# Editing a minibinder against RNA polymerase subunit sigma-24

The target was RNA polymerase subunit sigma-24 from Spirochaetota, possibly a single domain of it.

Target sequence: MELFNGFYAKLYRIVWGICGQGEAAEEICQEAFLRYYERRDRLPGGDEACYWLIRVAKNLALNYEKRRRRENEVYRQYSLQASKTVRNDGEHEVLADESLKAVQKALSMVPYKLRIVLILKEYADYPYSAIAKILHITENNVKIRVFRARQHLIKLLSGEELYVP

Starting binder sequence: QEIKENPRRYPKKQAKDVIALLLAFLDNKETKRGLREALELASNVSSANLYAEFYREDGEIYIEVYDGDKLIRKVEIKQ

Folding the sequences together gives this model.
Amino acid sequence: MELFNGFYAKLYRIVWGICGQGEAAEEICQEAFLRYYERRDRLPGGDEACYWLIRVAKNLALNYEKRRRRENEVYRQYSLQASKTVRNDGEHEVLADESLKAVQKALSMVPYKLRIVLILKEYADYPYSAIAKILHITENNVKIRVFRARQHLIKLLSGEELYVP
Amino acid sequence: QEIKENPRRYPKKQAKDVIALLLAFLDNKETKRGLREALELASNVSSANLYAEFYREDGEIYIEVYDGDKLIRKVEIKQ
């Protein structure tokens, strides 16, 4: 559909920024579009349709991340080796994986309410007024959250919040 | 006299990725200019010798980019 040309890629980047998993992000985007098409006779068009899709997809991504964290905790409780958290080998291959994981890890450690405004601002290029409409918050609140998200990211990357005992 | 606190080091490709991440998400013009220059200079360094180090100095956060023992760029990190 020409109205959504290019928007799928934007939605995918948003969802990926939330959950950090490419396959899951693709499935979440597909589900969001399925829900849109099932209801499109009752939904607004144009930009409001895109905002609706973002709201649905972000909620699905948040639910996915919550489930994934609970599954990781259950896996650890089975007393299995925590091999994915211990890396003592192959610096060449480990560094490539750690480079991607470090960036995504830092972003994922930003609190969700701050992370989402940063993602919408920088990955999706929305102005503050659009972000306010998408999230149902004031434009001033968006500005404050962007400021705090950047502050949090700086602290995480500089070691003040990324240090895990 | 210079007092560095709580340094955090990122080696090799992680150094470039961290600089690029900050460049993508920060808005301060001087910080972005410095990070852009740091990323350009880092592209000319062998990945085996490259690292970046964050530290706090006099209440401000800095990133320094190194080629082995040689400092090639220092940037004050502001939003």

All structures and binding changes described here were computed, and none was measured.

## 1. F54V

The binder edit F54V left predicted affinity about the same. On the second strand, phenylalanine had rested against target L157 and S158, and the smaller valine reached both as well. Elsewhere, binder N6 met target E160, and binder R8 gained a hydrogen bond to the backbone of target L156. The aromatic ring seemed dispensable here, but removing it brought no advantage, so the starting design remained the current lead.

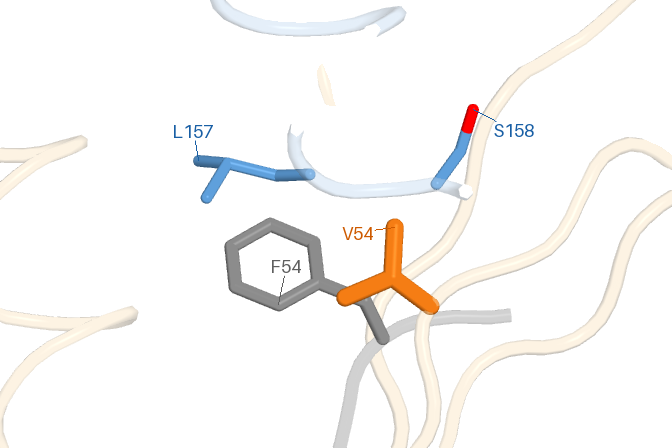
F54V beside target L157 and S158, with the old side chain in gray, the new one in orange and target residues in blue. Dashes in these pictures mark polar contacts in a single prediction; only those that persist from model to model count as bonds in the text.

## 2. F25H

With F25H, the modelled interaction got weaker. F25, on the binder's first helix, had nestled among target L107, L118, E122, Y123 and L153, while its backbone formed a hydrogen bond with target R150. Histidine kept all of this except the contact with L107. A smaller, more polar ring was probably a poorer match for this leucine-rich pocket, and the edit was dropped.

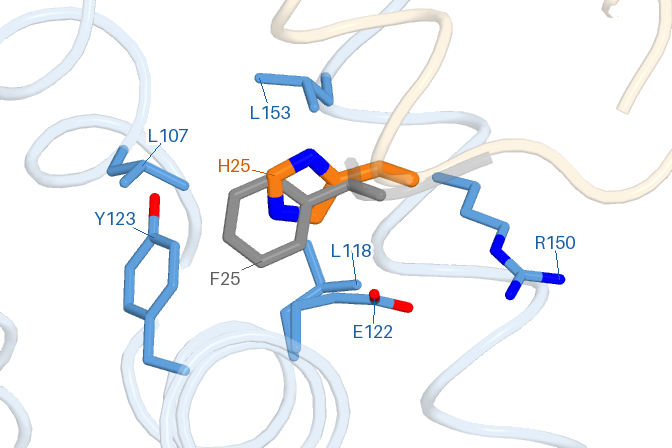
F25H among target L107, L118, E122, Y123, R150 and L153.

## 3. N49D

N49D made no appreciable difference to predicted affinity. Neither asparagine nor aspartate at this binder loop position made lasting contact with the target, so the added negative charge presumably had little to act on. The current lead stayed as it was.

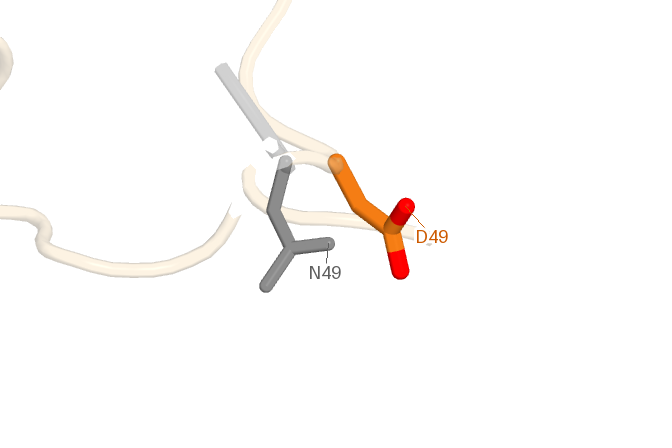
N49D, with no target residue near enough to be drawn.

## 4. K13E/D27N

Predicted affinity fell sharply with K13E/D27N. K13, on the binder's first helix, had grazed target S99, whereas glutamate found no regular partner. In the loop after that helix, asparagine lay against target R150 as aspartate had. Binder V18 also gained a contact with target L157.

These modest contact changes did not explain so large a loss, but charge may have. D27N removed a negative charge beside an arginine, and K13E introduced one in the neighbourhood of target E98. Neither edit was tested alone, and both were discarded.

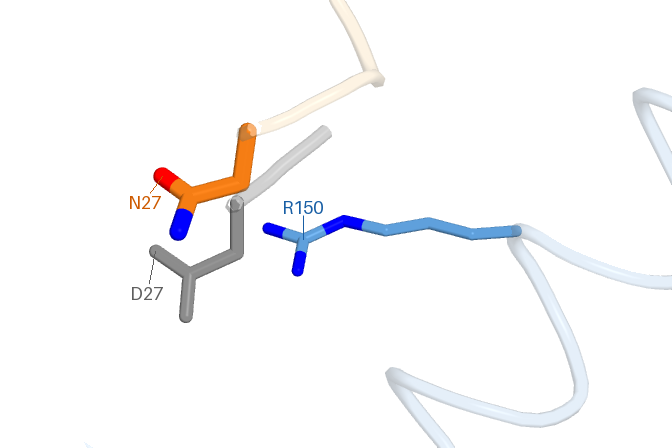
D27N next to target R150.

## 5. K13R/A24K

The variant K13R/A24K increased predicted affinity. Both edits lay on the binder's first helix. Arginine at position 13 preserved the positive charge and the glancing contact with target S99. A24 had hardly reached target E122, but the longer lysine donated a hydrogen bond to its backbone and leaned against target Y123.

Lysine can lay its hydrocarbon stem along a ring while its tip makes polar contacts. That offered a plausible explanation, although the two edits' contributions could not be separated. This variant became the current lead.

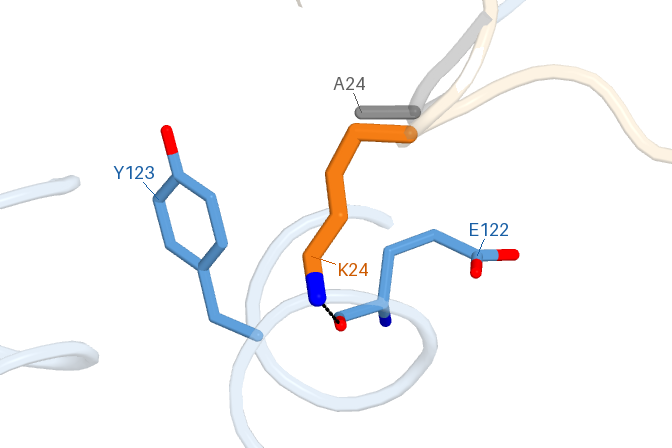
A24K beside target E122 and Y123.

## 6. R56M

R56M weakened the modelled interaction. From the binder's second strand, arginine had formed a salt bridge with target E160. Methionine still touched that glutamate but had no charge to pair with it. The lost attraction was the likely cost, and an added contact between binder K24 and target E122 evidently did not make up for it. R56 was retained.

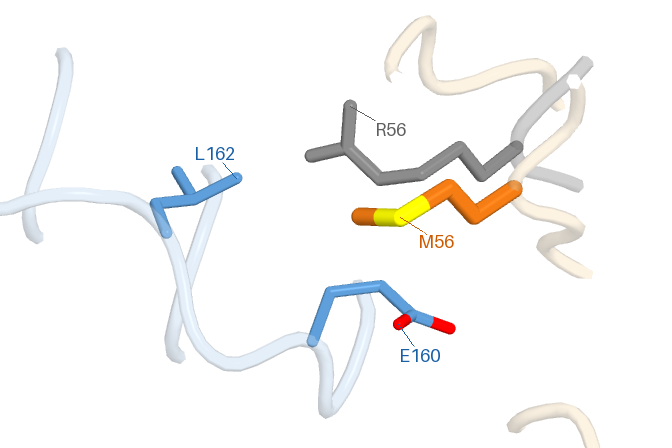
R56M with target E160 and L162.

## 7. F54Q/Q79W

A large drop in predicted affinity followed F54Q/Q79W. In the current lead, binder F54 had lain against target L157 and S158. Q79, the binder's last residue, had contacted target F147 and R150 and formed a hydrogen bond to the F147 backbone.

The variant could not be placed reliably on the target, so its new contacts were unknown. A polar amide beside a leucine, a bulky ring at the terminus, or both might have been responsible. Neither edit was kept.

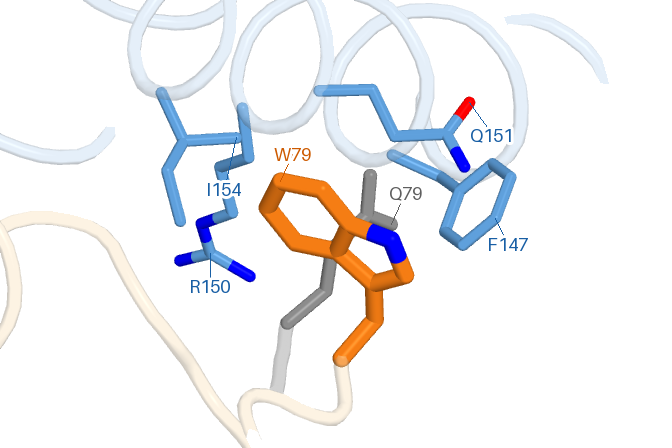
Q79W with target F147, R150, Q151 and I154.

## 8. F25Y/F54I

Predicted affinity decreased with F25Y/F54I. Tyrosine retained the pocket contacts of binder F25 and added a hydrogen bond to target Y123. Isoleucine at position 54 still met target L157 and S158, and binder N6 picked up target E160.

The contacts alone did not account for the decline. One possibility was that burying the tyrosine hydroxyl cost more in lost hydration than its hydrogen bond returned, though the branched isoleucine could also have fitted less well. The current lead was unchanged.

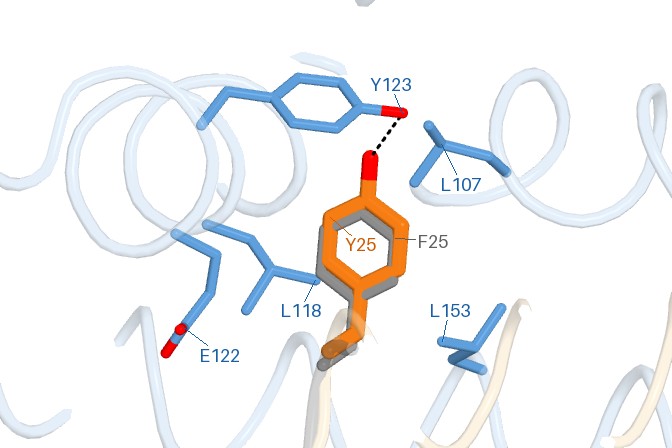
F25Y among target L107, L118, E122, Y123 and L153.

## 9. F54V/I61A

Combining edits on the second and third strands, F54V/I61A made the modelled interaction weaker. Valine again reached target L157 and S158. Binder I61 had brushed target I154, S158 and E160, while alanine brushed only I154.

The binder also shifted on the target. Its L21 gained target A106, its F25 gained target V103, and its D27 formed a salt bridge with target K121. In exchange, binder R8 lost target S158, binder L26 lost target I154, and binder Y10 lost its hydrogen bond to the backbone of target L157. Because F54V alone had been tolerated in the starting design, shrinking both side chains together may have removed too much support. The variant was set aside.

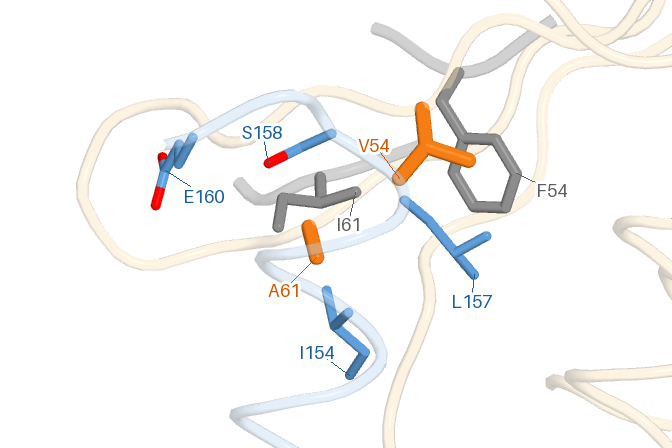
F54V/I61A with target I154, L157, S158 and E160.

## 10. L21I

Predicted affinity rose with L21I, on the binder's first helix. Leucine had contacted target V103, L153 and L157. Isoleucine gave up L153, kept the others and added A102 and A106, while binder F25 also reached target V103.

The two side chains are equal in size, but isoleucine branches closer to the backbone. That shape apparently fitted better against the small alanines of the target helix. L21I joined K13R/A24K in the current lead.

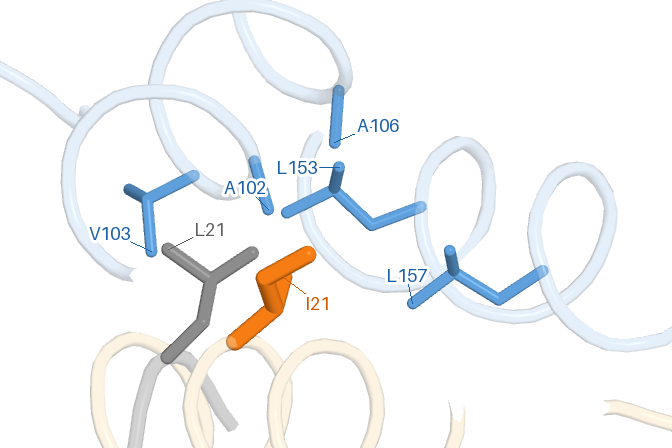
L21I among target A102, V103, A106, L153 and L157.

## 11. I3A/S43N

The modelled interaction was essentially unchanged by I3A/S43N. Position 3 sat in the binder's opening loop and position 43 on its second helix. Neither engaged the target consistently before or after editing, which probably explained the indifference. The edits were not carried forward.

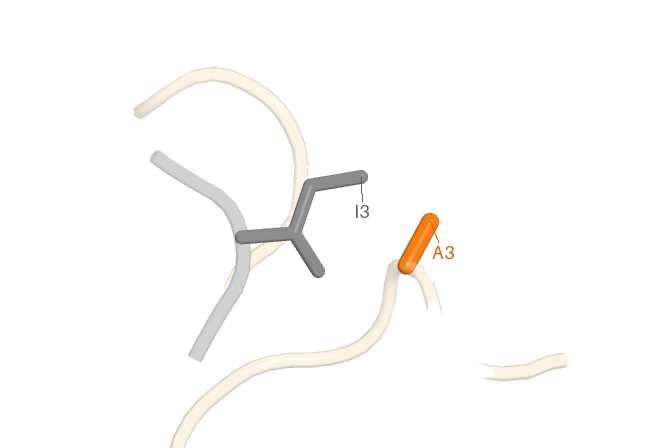
I3A, with the old binder laid onto the new pose and no target residue close enough to show.

## 12. I77W

I77W lowered predicted affinity greatly. Isoleucine on the binder's fourth strand had rested against target I154. With tryptophan, no dependable arrangement of the complex emerged. The large, rigid indole may have crowded the target helix, but there were no trustworthy new contacts to confirm this. The current lead kept I77.

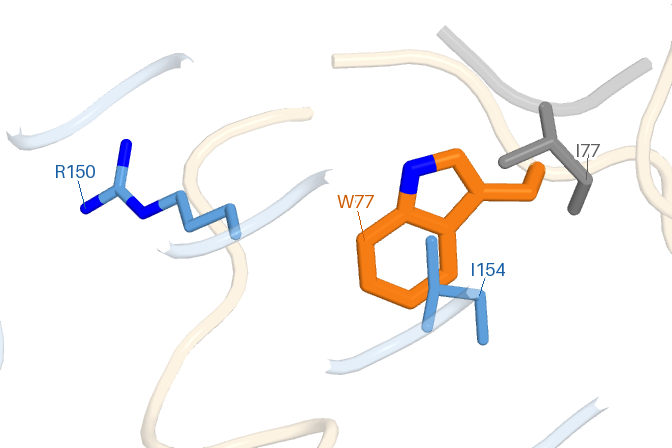
I77W beside target R150 and I154.

## 13. S43N

Tried alone, S43N left predicted affinity about level. Serine and asparagine both lacked a persistent target partner on the binder's second helix, in agreement with variant 11. This edit was not adopted.

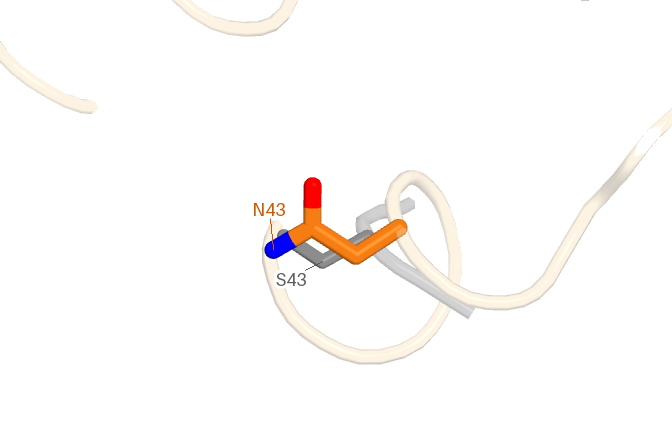
S43N, with no target residue within drawing range.

## 14. Q79W

The modelled interaction became much weaker with Q79W alone. The binder's terminal glutamine had touched target F147 and R150 and bonded to the F147 backbone. Tryptophan lay against R150 and I154 instead, giving up F147 and the hydrogen bond. Binder L26 also lost its contacts with target R150 and I154.

The indole seemed to have displaced a useful neighbour from the same surface. This edit might have sufficed to cause the loss in variant 7, though the effect of F54Q remained unknown. Q79 stayed.

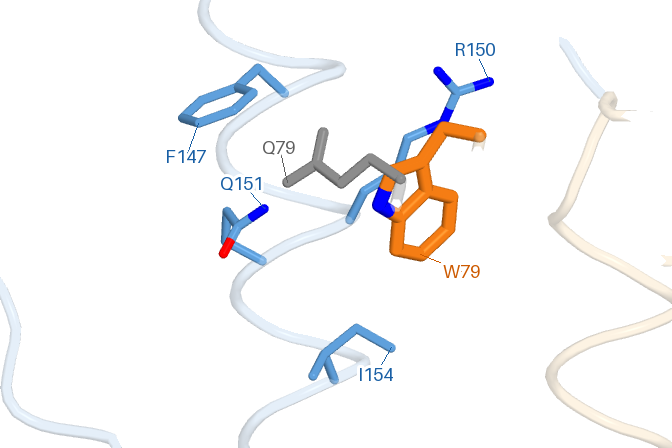
Q79W near target F147, R150, Q151 and I154.

## 15. D17I/K24E

With D17I/K24E, both on the binder's first helix, predicted affinity fell. D17 had formed a hydrogen bond with target S99 and touched target A102, whereas isoleucine met only target E98. Glutamate at position 24 kept lysine's contact with target Y123, added a hydrogen bond to it, and formed a salt bridge with the target's own R13. Meanwhile, binder I21 lost target A106.

The new polar contacts apparently did not repay what was lost along the helix, but the cost could not be assigned to either edit. Both were rejected.

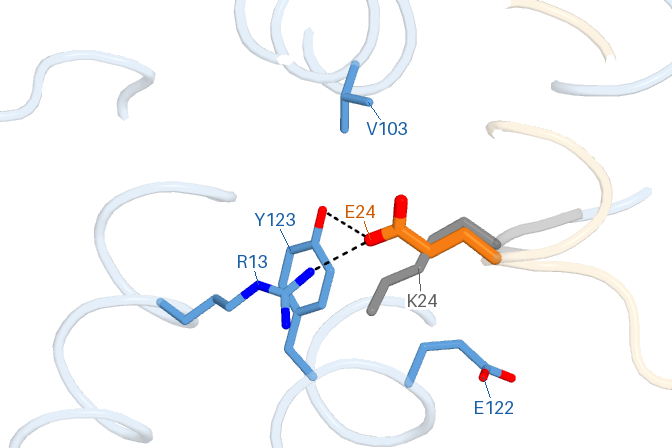
K24E with target R13, V103, E122 and Y123.

## 16. L26F/I61A

L26F/I61A strengthened the modelled interaction. In the loop after the binder's first helix, phenylalanine kept leucine's contacts with target R150 and I154 and extended to L153. Alanine at position 61 touched target I154, as isoleucine had.

Elsewhere, binder N6 and target G159 formed a hydrogen bond between their backbones, binder K24 reached target V103, and binder D27 made a salt bridge with target K121. Binder Y10 stopped resting against target L157, and binder I77 left target I154.

The broader ring may have covered the hydrophobic surface better while alanine allowed the binder to settle. I61A had also appeared in the weaker variant 9, so it could not be called favorable in itself. Both edits entered the current lead.

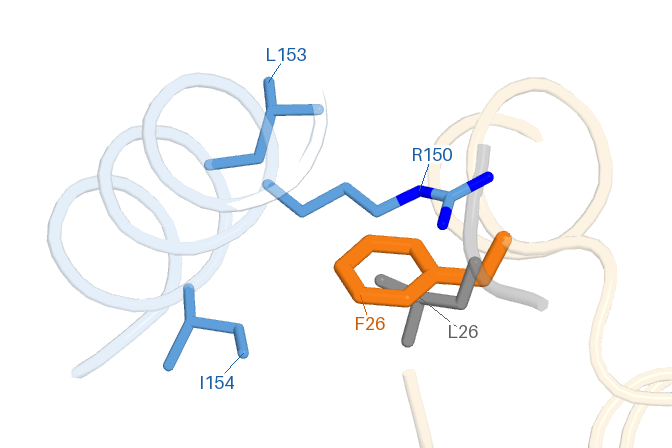
L26F beside target R150, L153 and I154.

## The final design and what the target favors

Variant 16 was the best overall. It carried K13R/L21I/A24K/L26F/I61A, its interface was confidently modelled, and its predicted affinity was far above that of the start.

Final binder sequence: QEIKENPRRYPKRQAKDVIAILLKFFDNKETKRGLREALELASNVSSANLYAEFYREDGEAYIEVYDGDKLIRKVEIKQ

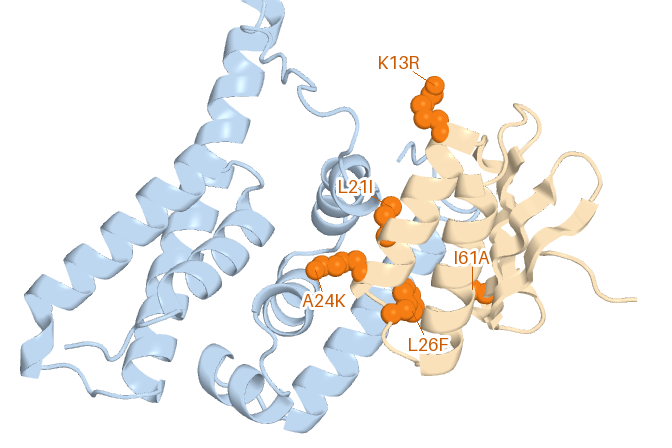
The whole final complex, with the target in pale blue, the binder in pale orange and side chains that differ from the start as orange spheres.

The predictions favored a closely fitted hydrophobic centre on the binder's first helix and the following loop. This meant isoleucine at 21 against target A102, V103, A106 and L157, phenylalanine at 25 in the pocket around target L107, L118 and Y123, and phenylalanine at 26, tested only alongside A61, over target L153 and I154. At binder position 54, phenylalanine or valine served while I61 was present.

Around that centre, they favored complementary polar side chains: binder D17 bonding to target S99, binder D27 pairing with target K121 and R150, and positive residues at binder positions 13 and 24. Arginine was preferred to methionine at 56, although in the final complex it lay against target I154 without its earlier salt bridge. Glutamine at 79 suited the space beside target F147 and R150.

The predictions argued against tryptophan at binder positions 77 and 79, histidine at 25, and the pairs K13E/D27N, D17I/K24E, F25Y/F54I and F54V/I61A. Edits away from the interface, at 3, 43 and 49, changed little. An extra hydrogen bond or salt bridge was no guarantee of higher predicted affinity, and each variant that advanced also extended the binder's side-chain packing against the target's helices.